Client: A tryptophan stands out on one helix of my target, a helix-turn-helix protein from Microbacteriaceae. I have a 76-residue minibinder modelled against it.

Target: MSLSARNWAWDIHWRWRLPSDPPAKPNEDPKMMPLHPGEKLTLLCIAEHENPVEGCAYPSYQRISDQTGLNVRTVQRHVKTLAAVKAFRIERQRRAGGQWYSHLYYFDNIPDEYREKDKAWMGQQEGFAA

Starting binder: SMSPELRRLYLRMKREMRSPNGLANFMRFLREFALIAGISSPEELEDDGDFGLSEEQLERAWSLFNEALAQEDEDQ

Predicted structure:
Amino acid sequence: MSLSARNWAWDIHWRWRLPSDPPAKPNEDPKMMPLHPGEKLTLLCIAEHENPVEGCAYPSYQRISDQTGLNVRTVQRHVKTLAAVKAFRIERQRRAGGQWYSHLYYFDNIPDEYREKDKAWMGQQEGFAA
Amino acid sequence: SMSPELRRLYLRMKREMRSPNGLANFMRFLREFALIAGISSPEELEDDGDFGLSEEQLERAWSLFNEALAQEDEDQ
């Protein structure tokens, strides 16, 4: 288990507005908006699934739905939004080595300070290698 | 202010936010928090204590939890 992505995700409170979002009101930031709670919980769920050996997370939509309490369609919408704002990158899983998940999630944009703290901890716990 | 029962759930949730493997416990307590706070009801449970929240219910439960966090930070 990796702590870096999950700890980073707890600290994320804002995201870029997308064309599909409602326009900013006059008293709101024109480029940024708060994460929706469903988006936040979806992000946290995926981040907690990050496997430090494989360097990615691979929960199914149903697994995310079960853990967050959001229906599957809501989860899918949030995943699309989170990928569009580059919270993570998605690759399609065509031949998982023993894995059944349809998507692989990579957290490419976590600041180094989160990864350095997690690397030291994981080196003690799971034999994590750089 | 929160009832003693709701406060005990709040404290458990706060403890789980950054605990290793804590998200599953946080989500379980958040669902119970919504129930005890009256945001959801027993008729909405689909099995033994496990339930989905609507987007509106999640927003209300999340708001209530964050209000409690802000209240605990002494701002006086």
């Amino acid at each position: 288990m990796s702590l870096s992505a999950r700890n980073w995700a707890w600290d994320i409170h804002w995201r870029w507005r997308l064309p599909s979002d409602p326009p900013a009101k006059p008293n709101e930031d024109p480029k940024m908006m708060p994460l929706h709670p469903g988006e936040k919980l979806t992000l946290l769920c995926i981040a907690e699934h990050e496997n430090p050996v494989e360097g990615c997370a691979y929960p199914s939509y149903q697994r995310i739905s079960d853990q967050t309490g959001l229906n599957v369609r809501t989860v899918q919408r949030h995943v699309k939004t989170l990928a569009a704002v580059k919270a993570f990158r998605i690759e399609r899983q065509r031949r998982a080595g023993g894995q059944w998940y349809s998507h692989l999630y990579y957290f490419d944009n976590i600041p180094d300070e989160y990864r350095e703290k997690d690397k030291a901890w994981m080196g003690q716990q799971e034999g994590f290698a750089a | 202010s929160m009832s003693p029962e709701l406060r005990r759930l709040y404290l458990r949730m706060k403890r789980e936010m950054r605990s290793p493997n804590g998200l599953a416990n946080f989500m379980r307590f958040l669902r119970e928090f919504a129930l005890i706070a009256g945001i959801s009801s027993p008729e909405e449970l689909e099995d033994d204590g496990d339930f989905g929240l609507s987007e509106e219910q999640l927003e209300r439960a999340w708001s209530l939890f964050n209000e409690a966090l802000a209240q605990e930070d002494e701002d006086q």

Consultant: That tryptophan is target W10. Every complex and binding outcome here is a computed prediction, not a measurement. Binder M17, F26 and W62 surround W10, while L23, M27 and L58 meet a neighbouring patch that includes target L41 and L44. Each step substitutes binder residues in the template, the best design so far.

Client: What happens with M17→L in helix 1, plus L58→R and E59→P in helix 4?

Consultant: The modelled interaction gets much weaker, with no reliable pose. In the template, M17 touches target W10, L58 meets P37 and L41, and E59 hydrogen-bonds to H36. A charge against nonpolar residues or a proline within a helix could each be responsible.

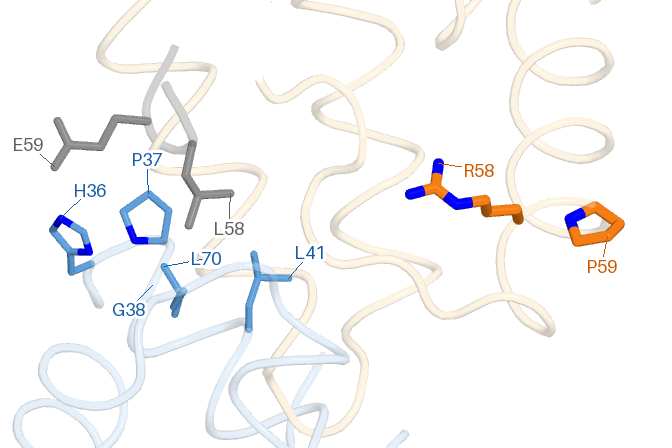
L58→R and E59→P overlaid on the earlier pose near target H36, P37 and L41, with old side chains gray, new ones orange and target residues blue. Here and below, any dashes link polar atoms that lie close in one sampled model; the text goes by what most predictions agree on, which may be fewer bonds.

Client: And E55→D, in helix 4?

Consultant: Predicted binding is essentially unchanged. E55 rests against target H36 and forms a salt bridge with R77. The shorter aspartate holds neither, so those contacts seem dispensable. The template stays.

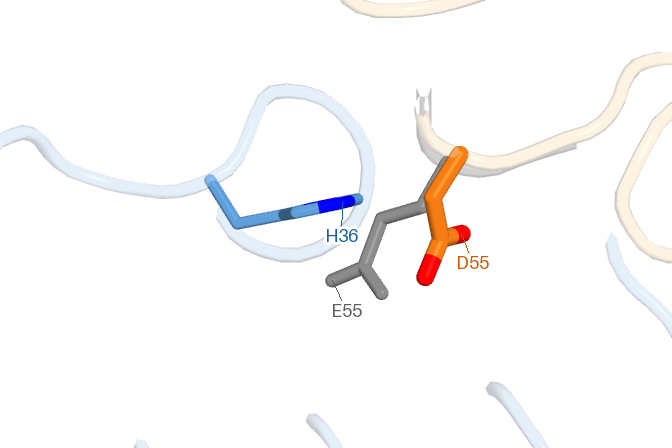
E55→D beside target H36, with the old binder overlaid on the new pose.

Client: How about F26→L in helix 2, L53→K in a loop, and L58→V?

Consultant: That variant is predicted to bind far more weakly and cannot be placed with confidence. Smaller side chains may leave gaps where F26 covers target W10 and L58 meets P37 and L41. L53 only grazes G69, but its share cannot be separated.

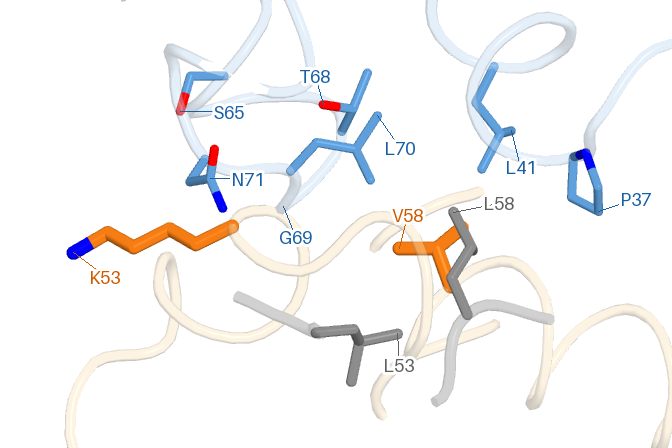
L58→V and L53→K overlaid on the earlier pose near target P37, L41 and G69.

Client: What about P20→S in a loop, with L23→H and R31→K in helix 2?

Consultant: The modelled interaction weakens sharply, leaving the pose uncertain. P20 and R31 make only glancing contacts, whereas L23 nestles against target L44, C45 and E48. A polar histidine there is a plausible cause, though not an isolated one.

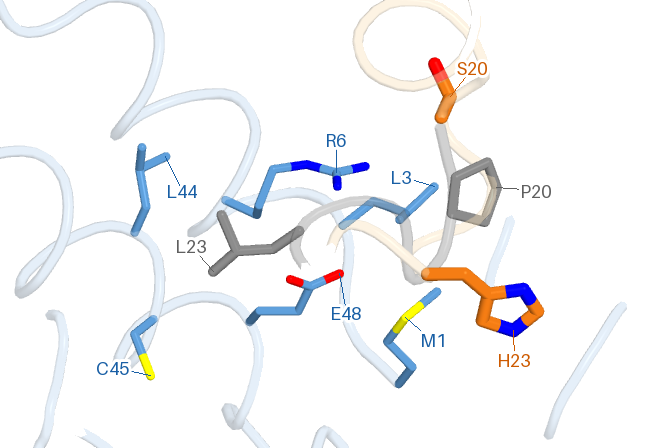
L23→H and P20→S overlaid on the earlier pose near target R6, L44, C45 and E48.

Client: Suppose we combine F29→Y in helix 2, D50→K in a loop, and E55→D.

Consultant: This is predicted to bind more tightly and becomes the template. The pose shifts: D55 trades target H36 and R77 for hydrogen bonds to N71 and T74, and K50 brushes G69. Position 29 has no steady contact either way. Binder L58 leaves P37 and gains G69, W62 gains L44, and E59 loses its hydrogen bond to H36. Since E55→D alone is neutral, its new role probably depends on the accompanying substitutions.

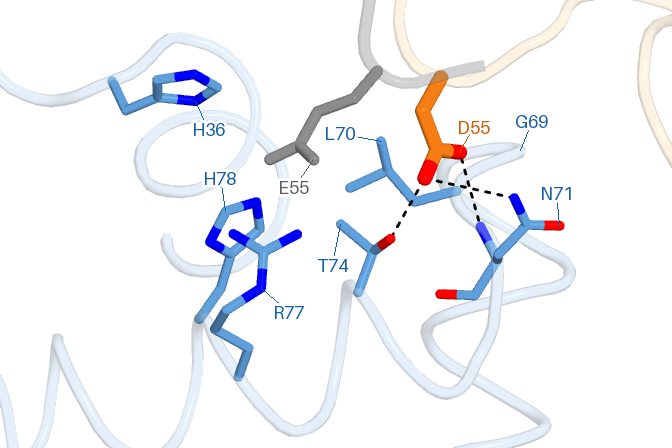
E55→D among target H36, N71, T74 and R77.

Client: What does R18→E do, in the loop after helix 1?

Consultant: The modelled interaction gets stronger, so E18 is carried forward. R18 hydrogen-bonds to target R6 and N7, lies against W10 and pairs with D11, while E18 merely skims R6. Elsewhere, binder P20 reaches L3 and the G22 backbone bonds to E48, although M17 loses its backbone bond to W10. Removing a positive charge near target R6 may help the loop settle.

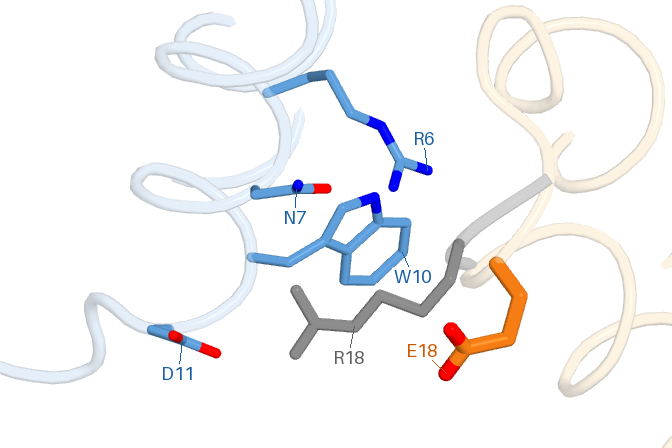
R18→E near target R6, N7, W10 and D11.

Client: Next, M27→I and L30→F in helix 2, with S41→T in a loop?

Consultant: There is no real change in predicted binding, and the template stands. Isoleucine meets target L41 and T68 just as methionine does, and binder positions 30 and 41 stay off the interface. Binder W62 loses W10 and L41, while E59 regains its bond to H36.

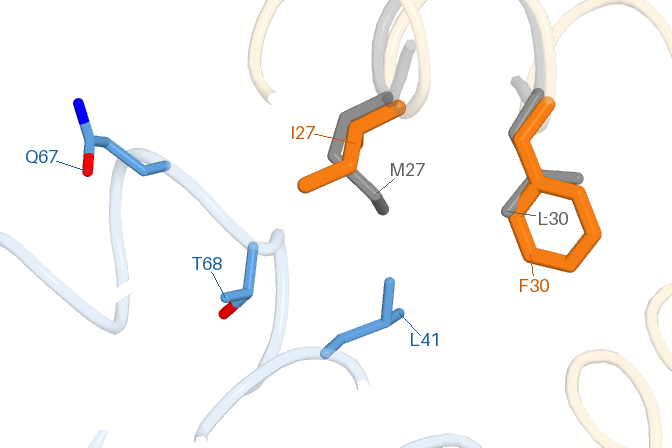
M27→I and L30→F, with target L41, Q67 and T68.

Client: And K50→D on its own?

Consultant: The binder is predicted to bind much more weakly. In the current template, K50 hydrogen-bonds to target S65, forms a salt bridge with D66 and lies against G69. Aspartate gives these up for a hydrogen bond to T74, and binder L58 slips from L70 toward P37. A positive charge appears to suit the neighbourhood of acidic D66.

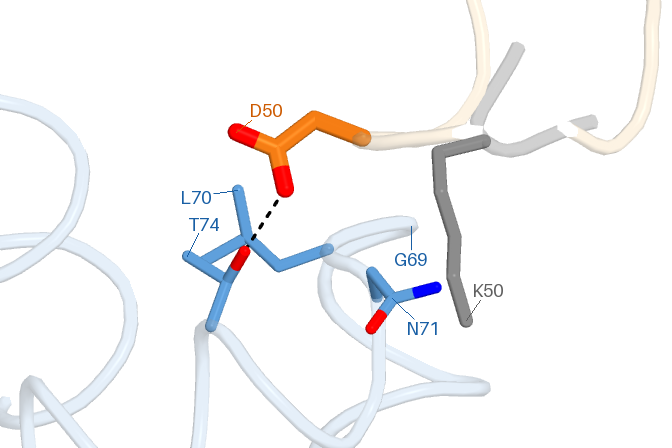
K50→D near target G69, L70, N71 and T74, with the old binder overlaid on the new pose.

Client: What comes of E18→D, L53→Q and D55→H?

Consultant: A much weaker modelled interaction, without a dependable pose. E18 and L53 lie at the fringe, and D55 sits against target T74. A bulkier, uncharged histidine may fit poorly there, but any of the three could contribute.

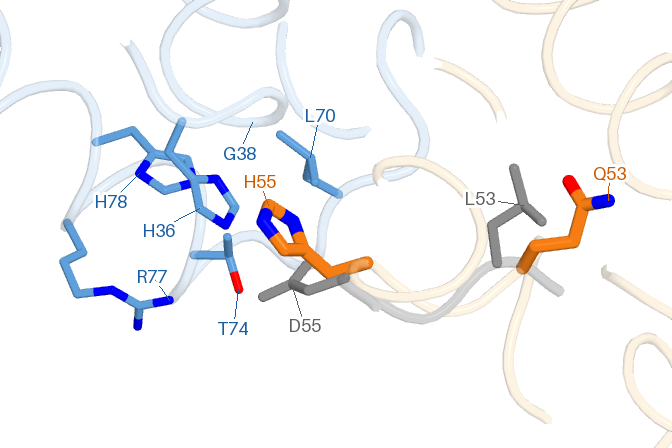
D55→H and L53→Q overlaid on the earlier pose near target L70, T74 and R77.

Client: How does M27→F fare?

Consultant: Far weaker binding is predicted. The ring keeps methionine's contacts with target L41 and T68 and adds C45 and Q67. However, binder L23 moves off C45 toward W10 and E48, P20 leaves L3, and G22 loses its bond to E48. The rigid ring seems to displace its neighbours.

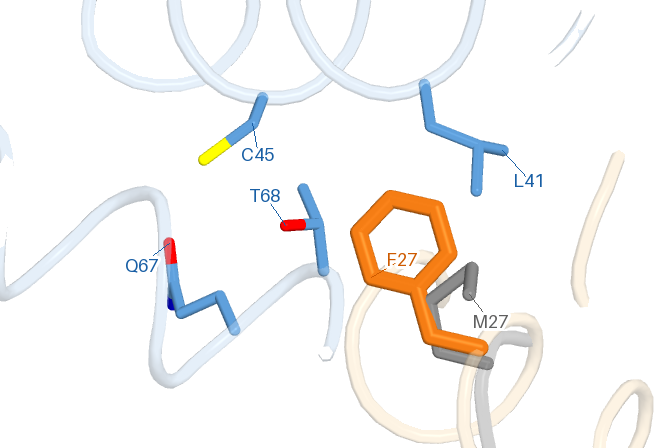
M27→F among target L41, C45, Q67 and T68.

Client: What about E67→A, in helix 4?

Consultant: The modelled interaction holds level. Neither side chain makes steady contact with the target, so E67 stays.

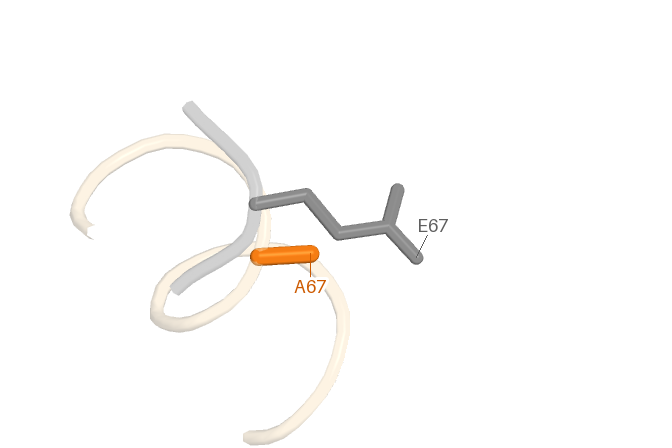
E67→A, with no target residue close enough to be drawn.

Client: And E59→V?

Consultant: Predicted binding is about the same, and the template keeps glutamate. Both side chains lean on target P37, which suggests this contact needs no charge.

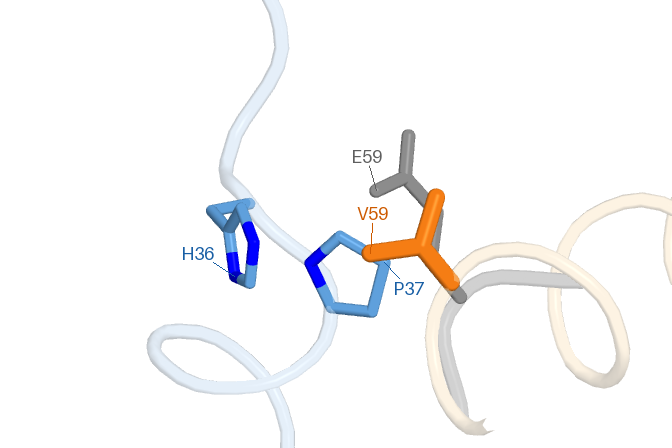
E59→V beside target H36 and P37.

Client: Take the loop substitutions S19→W and L53→T, together with E59→L.

Consultant: The modelled interaction becomes far weaker, and no convincing pose emerges. S19 makes a backbone hydrogen bond to target R6, which a large tryptophan might disturb. L53 near G69 and E59 on P37 change too, so the cause stays open.

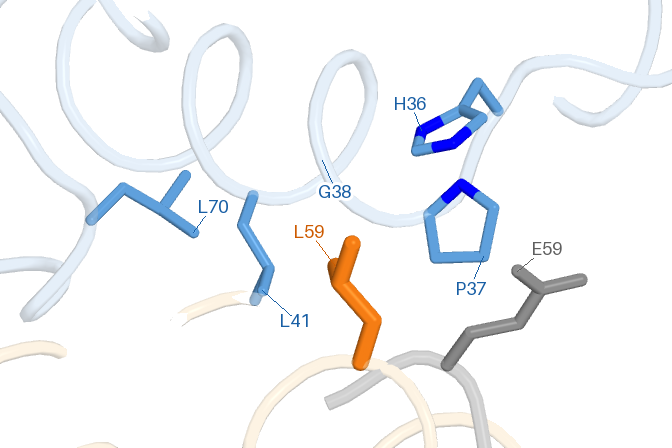
E59→L near target H36, P37 and L41.

Client: What if L9→V in helix 1 comes with E18→R and K50→D?

Consultant: That design is expected to bind much more weakly. R18 recovers its bonds to target R6, N7 and D11, but D50 holds none of lysine's contacts with S65, D66 and G69. Position 9 stays off the interface. The result agrees with the single substitutions at 18 and 50.

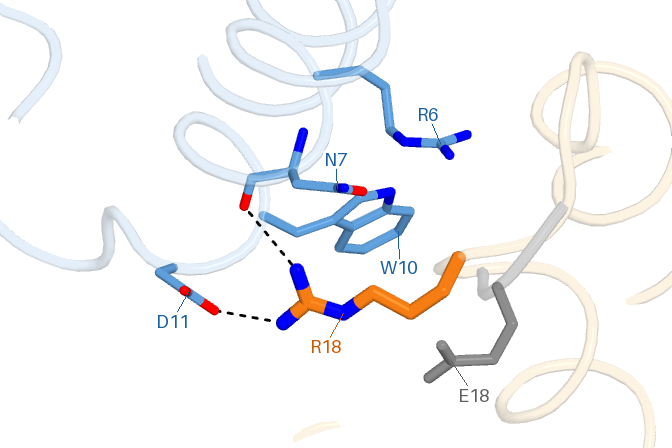
E18→R near target R6, N7, W10 and D11.

Client: And E18→R with D55→E and L58→Y?

Consultant: Predicted binding weakens greatly, and the placement is unreliable. Besides restoring the less favored arginine, this lengthens the side chain against target T74 and puts a large ring where L58 fits against L41 and L70. Crowding is possible, but unconfirmed.

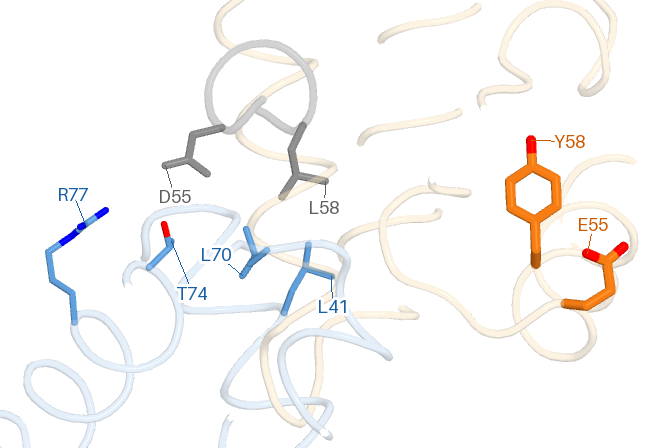
D55→E and L58→Y overlaid on the earlier pose near target L41, L70 and T74.

Client: What about N21→R in the loop, M27→Y and L58→Y?

Consultant: The modelled interaction is much weaker, with no trustworthy pose. N21 touches target M1, and both M27 and L58 touch L41. Two tyrosines may overfill that area, as phenylalanine at 27 hints, though the arginine could also matter.

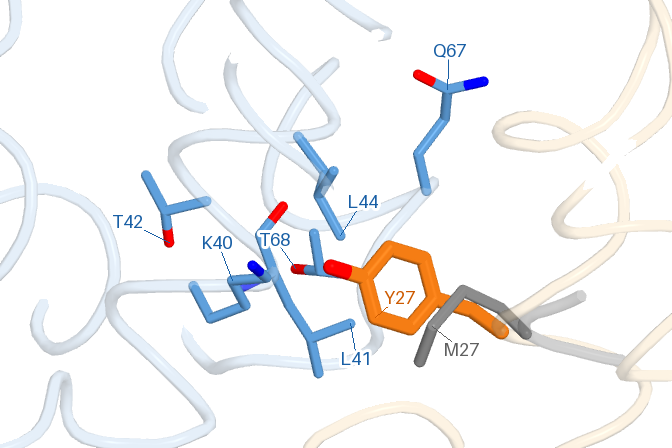
M27→Y overlaid on the earlier pose near target L41, Q67 and T68.

Client: How about F51→L in a loop, with E59→V and W62→F in helix 4?

Consultant: This variant is predicted to bind far more tightly and becomes the template. F62 keeps tryptophan's contacts with target W10, P37, K40 and L41, but releases L44, as does binder L23. V59 adds H36 to P37, L51 lets go of G69, and D55 regains a hydrogen bond to N71. Smaller side chains may let helix 4 seat better. E59→V alone is neutral, so the gain presumably involves one or both of the others.

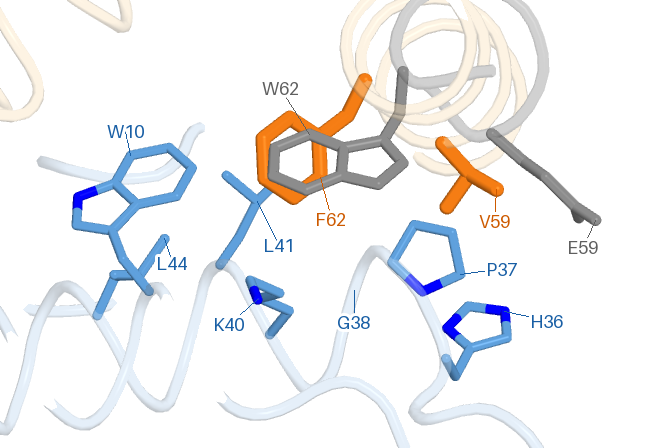
W62→F and E59→V among target W10, H36, P37, K40 and L41.

Client: Which design is best overall?

Consultant: That last one, predicted to bind far more tightly than the start, with a confidently modelled interface. It carries R18→E, F29→Y, D50→K, F51→L, E55→D, E59→V and W62→F.

Final binder: SMSPELRRLYLRMKREMESPNGLANFMRYLREFALIAGISSPEELEDDGKLGLSDEQLVRAFSLFNEALAQEDEDQ

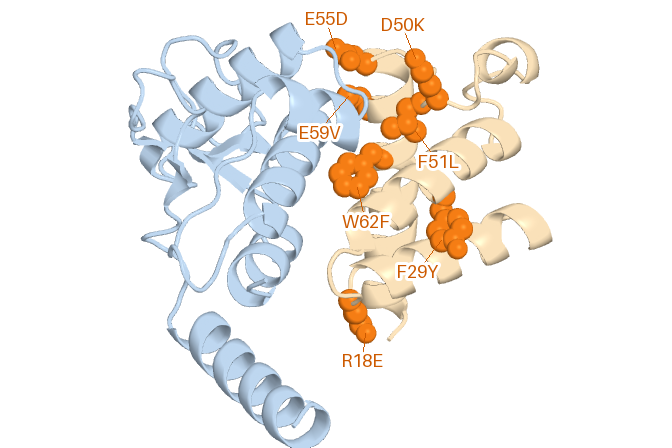
The whole final complex, with the target pale blue, the binder pale orange and side chains that differ from the start as orange spheres.

Client: So what does this target want from a binder?

Consultant: The predictions favor nonpolar cover for target W10, from binder M17, F26, F62 and F65. The adjoining patch suits moderately sized nonpolar side chains: L23 on target C45, M27 on L41 and T68, L58 on G69 and L70, and V59 on H36 and P37.

Around that core, binder backbone at 17 to 19 bonds to target R6, backbone at 22 and 23 bonds to E48, and the short D55 bonds to N71 and T74. Glutamate is favored over arginine at binder position 18, and lysine over aspartate at 50.

The predictions argue against a ring at 27 and an acid at 50. Replacing L23 or L58 also looks risky, though those changes only appear in combinations.